Sequence variation in a minibinder against a DUF3168 domain-containing protein

The target was a DUF3168 domain-containing protein, possibly a single domain of it, with this sequence: MTLLNIADMLSDILDLQDVYAGTIDGNLDKCIGVYNAKTSKPQRICIGGKACTKTLEKHISVLIHWTDTPTQAEIKAQSVLDILSDIRQYNGDGFTVKYLECKEPVSVGRDERGVCEYVIEATVYYERNE

Its binding site combined an extended, mostly loop segment with neighbouring strands. The starting design, a helical minibinder of 93 residues, had this sequence: GPGFSKKAISIYRKIGSTAKGAAEAYIKGKATKKFTKKSLDKLEKLAKEFLKENPHKKEGAESFQQIIDESRRDPKDLMKFWLVADDILSALN

Structure prediction before any mutation:
């Protein structure tokens, strides 16, 4: 499952065209970017061992680049959190997202154009379909 | 299959069904504190019995115990038993 697959899922669920994988368009007032996040933790395995484990983990950061009005950006970030937290069994092309474990949105300030930005760190639990 | 003994398959199936029941109770808002403790105590006992039958599965047993310990502290982690139950029951096919 790729960042582009996740960006397409978010675009579908949020009804938003401007969702990007590995970047954003900084000239827009409103867009979302999905990035790979680092983890130091090994992936979880089932009790039967790695050979019995079909669930995979992908660690992502969701960047919410959303207007020059701090309150509008905060409301949008909380809305995105709620939507991500409610995903259950999303069926994509060759994968199923089971659910997401999300952290609370964190403000990362403004970009050079004065656009407010929030980050949601998340773990995507998914499987590959044949 | 996973190549387990008949006894180990029985324990493994009970772990899967108990984990599924705990996660589903949480999802449905039916996971009381008493039910949660009973389910986690049962899962911990079954995991120890499974490891006794499969001593080389220590890494899997440790990962499973971590989910138990997390779920005792925060009931939101019962969702992880949905993942584990799905993996367990699929491996038995």
């Amino acid at each position: 499952m790729t960042l582009l697959n996740i960006a397409d899922m978010l675009s579908d669920i949020l009804d938003l065209q401007d969702v990007y994988a590995g970047t954003i368009d900084g000239n827009l007032d409103k867009c979302i970017g999905v990035y790979n996040a680092k983890t130091s933790k090994p992936q979880r395995i089932c009790i039967g061992g790695k050979a019995c484990t079909k669930t995979l983990e992908k660690h992502i950061s969701v960047l919410i680049h959303w207007t020059d009005t701090p309150t509008q950006a905060e409301i949008k970030a909380q809305s995105v959190l709620d939507i991500l937290s409610d995903i259950r069994q999303y069926n994509g092309d060759g994968f199923t997202v089971k659910y997401l474990e999300c952290k609370e949105p964190v403000s990362v300030g403004r970009d050079e154009r004065g656009v407010c930005e929030y980050v949601i760190e998340a773990t995507v639990y998914y499987e590959r379909n044949e | 299959g996973p190549g387990f003994s008949k006894k180990a398959i029985s324990i493994y199936r009970k772990i899967g069904s108990t984990a599924k029941g705990a996660a589903e109770a949480y999802i449905k808002g039916k996971a009381t504190k008493k039910f949660t403790k009973k389910s986690l105590d049962k899962l911990e006992k079954l995991a120890k019995e499974f490891l006794k039958e499969n001593p080389h599965k220590k890494e899997g047993a440790e990962s499973f115990q971590q989910i138990i310990d997390e779920s005792r502290r925060d009931p939101k982690d019962l969702m992880k038993f949905w993942l584990v139950a799905d993996d367990i029951l699929s491996a038995l096919n």

In the target segment from R44 to T55, I47 offered a hydrophobic anchor, surrounded by binder Y12, I15, F50, F64 and I88. The target's strands presented K98, Y99, E101 and Y125 to the binder's fourth helix. All structures and binding outcomes described here were computed, not measured. Each mutant was made from and compared with the best design so far, called the reference, and every mutation was in the binder.

1. Changing D to P at position 86 and D to M at position 87 was predicted to destabilize the complex. In helix 4, D86 had formed salt bridges with target K54 and K98, while D87 hydrogen-bonded to the target backbone at K54 and T55. The mutant could not be placed reliably, so lost polar contacts and a proline-distorted helix remain only possible causes.

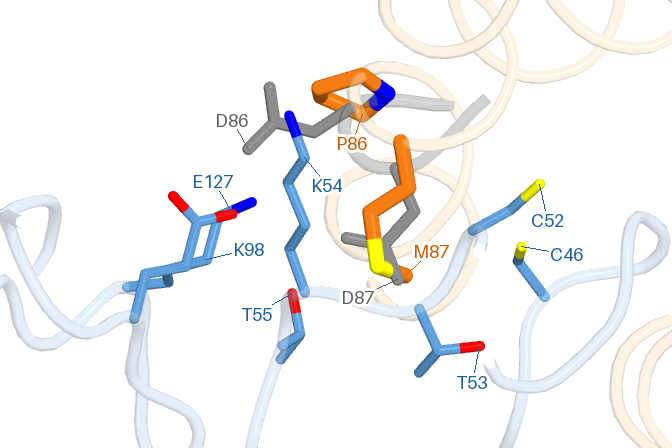
D to P at position 86 and D to M at position 87, with old side chains gray, new ones orange, and target residues including K54, T55 and K98 blue. These views use one predicted model apiece and draw its polar contacts as dashes; the description keeps to bonds found in a majority of the models.

2. With K to Q at position 80, predicted binding was stronger. This helix 4 lysine had paired with target E101 but lay close to the positive R44. Glutamine instead hydrogen-bonded to target R44, Y99 and Y125, suggesting that a neutral polar group suited these mixed charges in this design. The mutant became the reference.

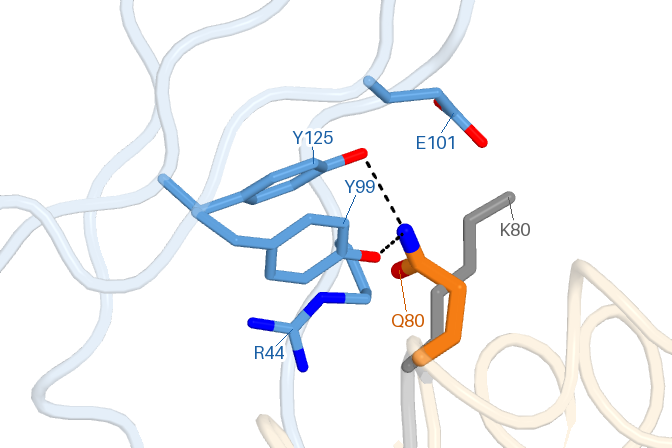
K to Q at position 80, beside target R44, Y99, E101 and Y125.

3. A mutant combining M to Q at position 79 and D to W at position 86 was predicted to bind worse. Q79 kept contact with target Y99 and added a hydrogen bond to R88. W86 lay against target K98 and E127 but gave up the salt bridges to K54 and K98. That loss may have mattered, although the mutations were not separated.

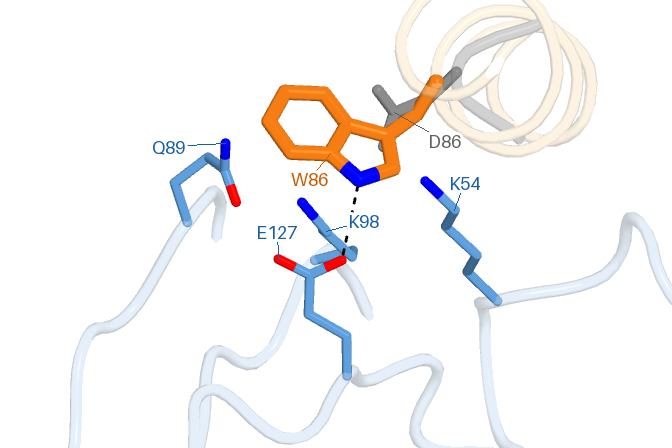
D to W at position 86, with target K54, Q89, K98 and E127.

4. Mutating K to V at position 57 and A to L at position 61 made predicted binding far weaker. From a binder loop, K57 had hydrogen-bonded to the backbone of target G48, which a valine side chain cannot do. Position 61, in helix 3, only grazed target I47 with either residue, though the larger leucine might have strained the binder itself.

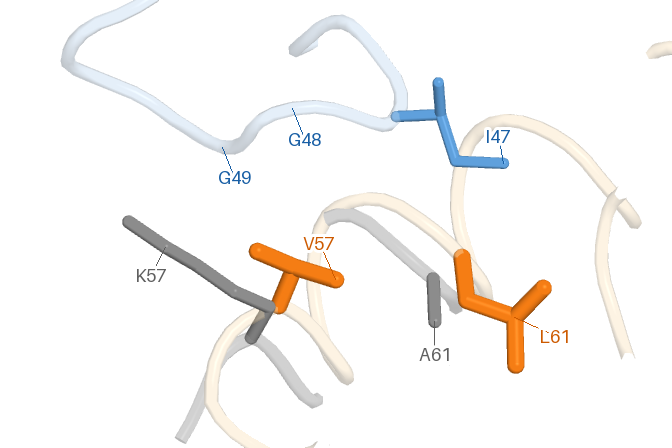
K to V at position 57 and A to L at position 61, near target I47, G48 and G49.

5. The mutation K to M at position 57 was predicted to destabilize the complex. Methionine preserved the contact with target G48 but not the hydrogen bond to its backbone, implying that lysine contributed through its amino group.

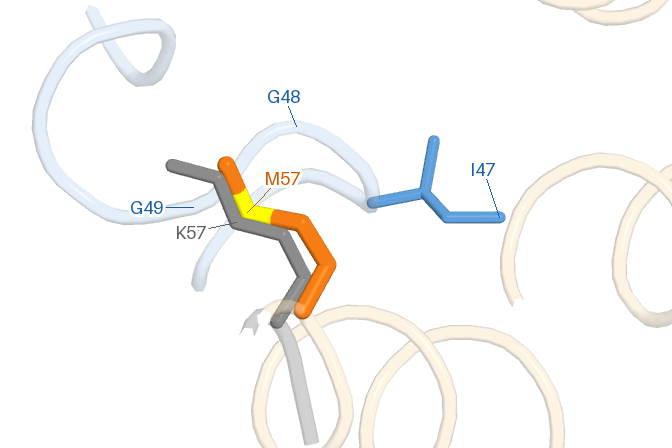
K to M at position 57, alongside target I47, G48 and G49.

6. With A to I at position 47 and S to N at position 63, the design was predicted to bind more weakly. Binder position 47, in helix 2, hardly reached the target before or after. In helix 3, the hydrogen bond from S63 to the backbone of target I45 disappeared, and neighbouring F64 lost contact with target I47. Either larger side chain could have disturbed the fit.

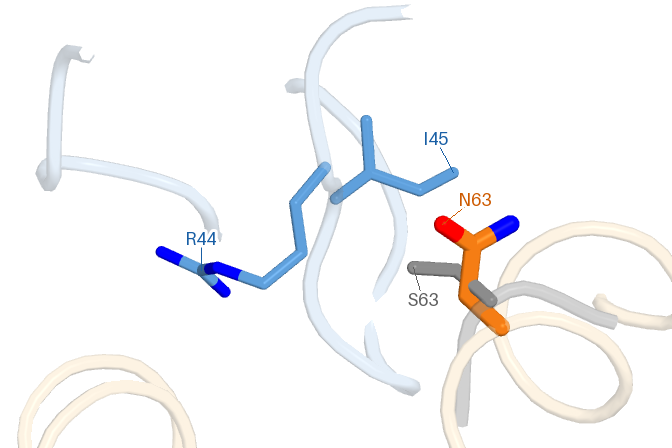
S to N at position 63, next to target R44 and I45.

7. Changing W to R at position 82 weakened predicted binding. The tryptophan had rested against target Q89, K98 and Y99, whereas arginine found no lasting partner. A broad aromatic ring probably suited this strand surface better than a flexible positive group near a lysine.

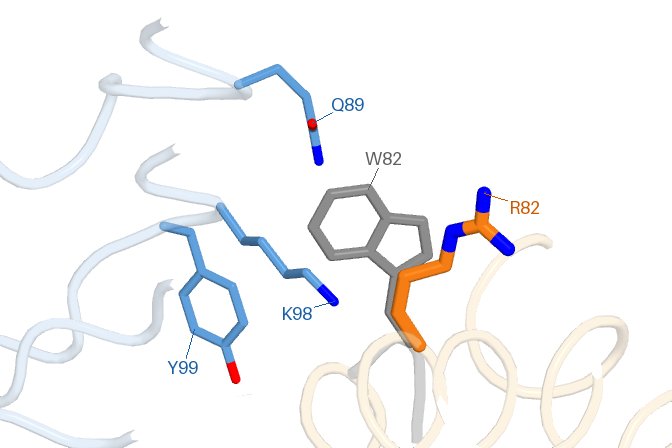
W to R at position 82, with target Q89, K98 and Y99.

8. The combination of S to N at position 63 and Q to K at position 80 was predicted to bind worse. This time N63 kept the hydrogen bond to target I45, though not the close packing. K80 regained its salt bridge with target E101 and its proximity to the like-charged R44. Neither mutation could be assigned the loss alone.

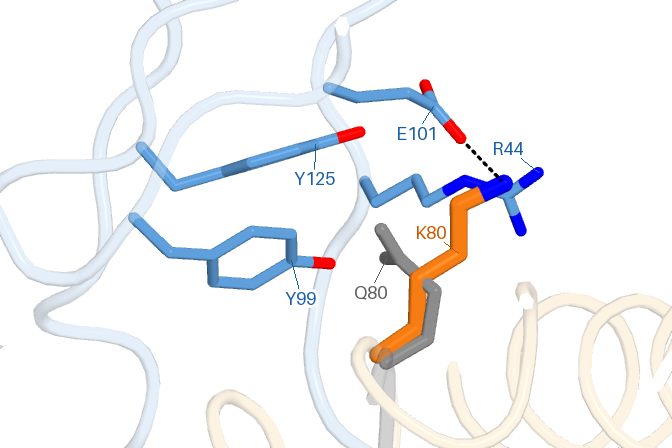
Q to K at position 80, among target R44, Y99, E101 and Y125.

9. After L to D at position 83, predicted binding was about the same. Leucine had made nonpolar contacts from helix 4 to target K98, Y99 and Y125. Aspartate formed a salt bridge with target R44 and a hydrogen bond to Y99, while binder Q80 lost its bonds to the tyrosines. Gains and losses apparently balanced, and the reference was retained.

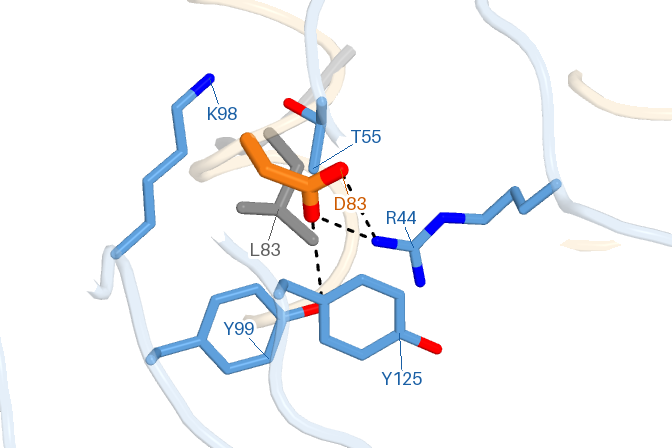
L to D at position 83, with target R44, T55, K98, Y99 and Y125.

10. Together, L to P at position 83 and A to S at position 91 were predicted to stabilize the complex. P83 kept leucine's partners and added target T55, while S91 touched target C52 as alanine had. Elsewhere, binder F4, Y12 and I27 gained contacts with target G48, C46 and R88, respectively. Proline usually disrupts helices, but here the pair may have allowed a better seating. Both mutations were carried forward in the new reference.

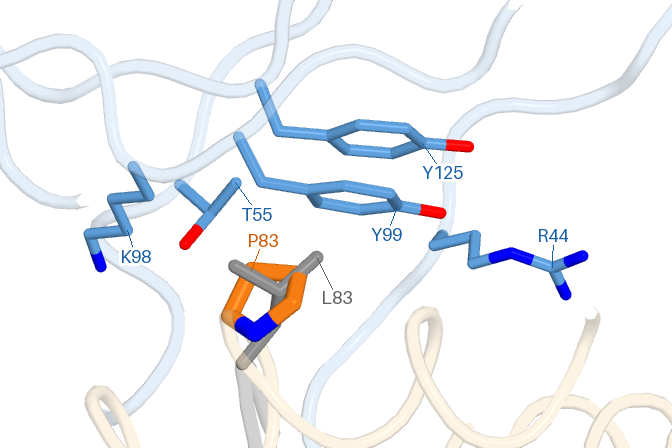
L to P at position 83, facing target T55, K98, Y99 and Y125.

11. The mutation Q to K at position 80 left predicted binding essentially unchanged. A hydrogen bond to target R44 was exchanged for a salt bridge with E101 and a like charge near R44. Glutamine was kept, but its earlier advantage seemed to depend on the surrounding sequence.

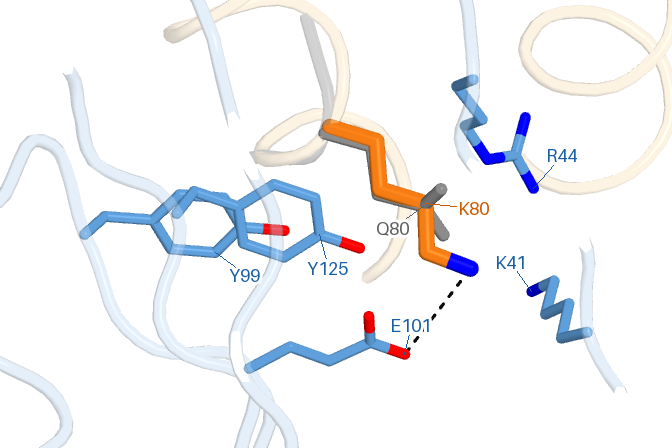
Q to K at position 80, near target K41, R44, Y99 and E101.

12. A mutant with K to M at position 76 and D to E at position 86 was predicted to bind far more weakly. Methionine lost the hydrogen bond from K76 to the backbone of target C102. E86 still paired with target K98, but binder W82 and P83 no longer lay against that lysine. The missing bond and the longer acid may both have loosened helix 4.

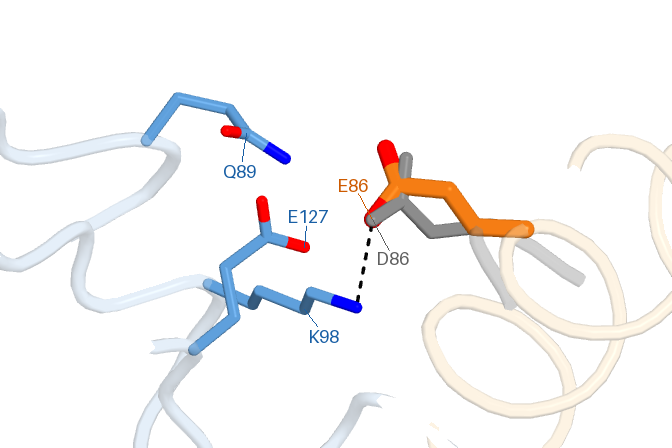
D to E at position 86, beside target Q89, K98 and E127.

13. With P to S at position 2, predicted binding was weaker. Proline in this terminal loop had only brushed target C52, and serine made no persistent contact. So marginal an interaction did not explain the result.

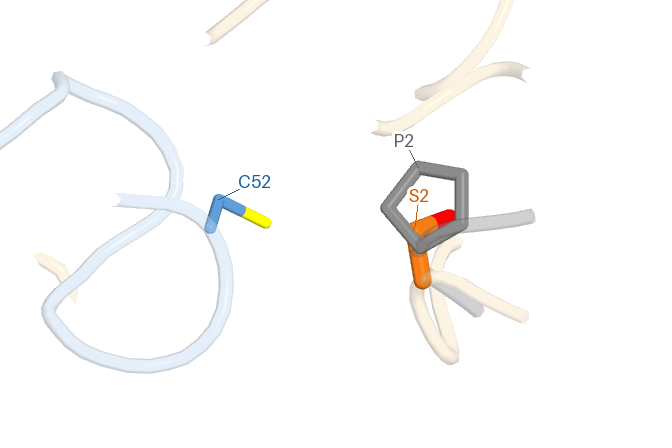
P to S at position 2, with target C52.

14. Combining I to W at position 27 with Q to S at position 80 made little difference to predicted binding. W27, in helix 1, still met target R88, and S80 still hydrogen-bonded to target R44. Binder K76 lost its bond to target C102, perhaps offset by new packing elsewhere. Neither mutation was kept.

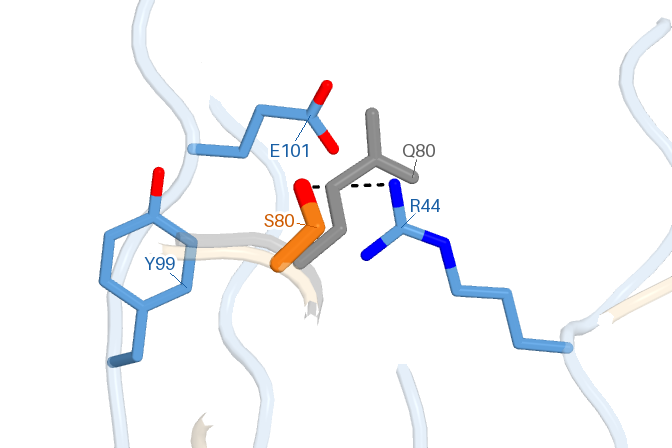
Q to S at position 80, alongside target R44, Y99 and E101.

15. The mutations F to G at position 50 and A to W at position 61 were predicted to destabilize the complex greatly. F50, in helix 2, had covered target I47 and G48, with A61 at the edge of that patch. No dependable model of the mutant complex emerged. Glycine plausibly left a cavity, and tryptophan may have crowded its neighbours.

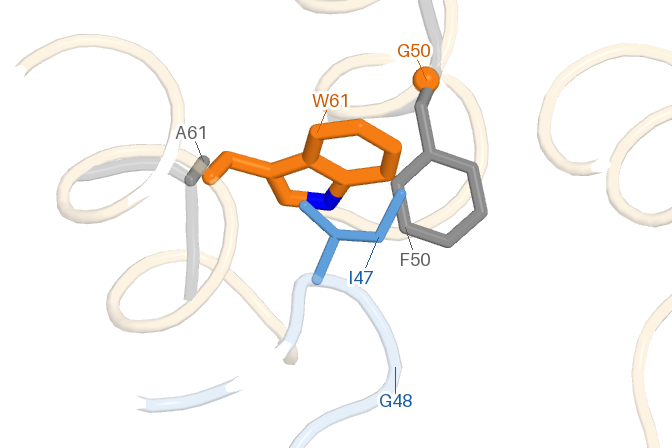
F to G at position 50 and A to W at position 61, near target I47 and G48.

16. After Q to D at position 80, the design was predicted to bind far worse. Aspartate formed salt bridges with target K41 and R44 but approached the negative E101, and binder F4, I27 and K76 lost their target contacts. Repulsion and a shifted binder may have outweighed the new ion pairs.

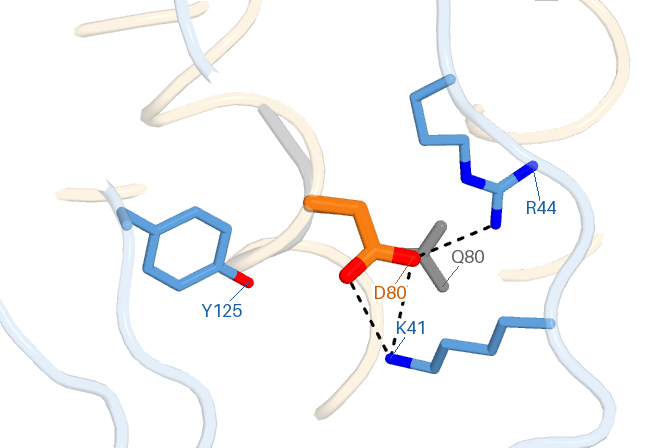
Q to D at position 80, with the old binder overlaid on the new pose beside target K41, R44 and Y125.

The best design was mutant 10, which carried K to Q at position 80, L to P at position 83 and A to S at position 91. Its interface was modelled with confidence, and it was predicted to bind far better than the start. Its sequence was: GPGFSKKAISIYRKIGSTAKGAAEAYIKGKATKKFTKKSLDKLEKLAKEFLKENPHKKEGAESFQQIIDESRRDPKDLMQFWPVADDILSSLN

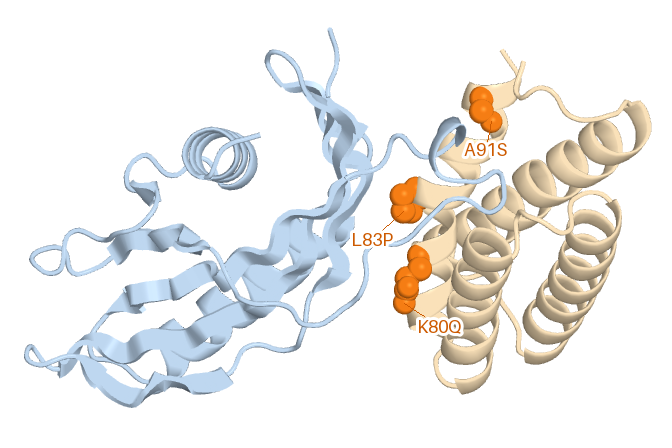
The final complex, with the target pale blue, the binder pale orange and side chains that differ from the start as orange spheres.

Overall, the predictions favored a hydrophobic pocket around target I47, built from binder Y12, I15, F50, F64 and I88. They also favored polar side chains that reached the target backbone: lysine at binder positions 57 and 76, serine at 63 and aspartate at 87. Against the strands, the preferred binder had aromatic W82, the short acid D86 beside target K98, and compact P83, tested only together with S91. Binder position 80 was best served by a neutral hydrogen-bonding partner for target R44, although lysine was tolerated in the final background.

The predictions argued against aspartate at position 80, arginine at 82, serine at 2 and nonpolar residues at 57. On the less direct evidence of paired mutations, they also disfavored removing the F50 ring, enlarging positions 61 or 63, and replacing D86 or D87.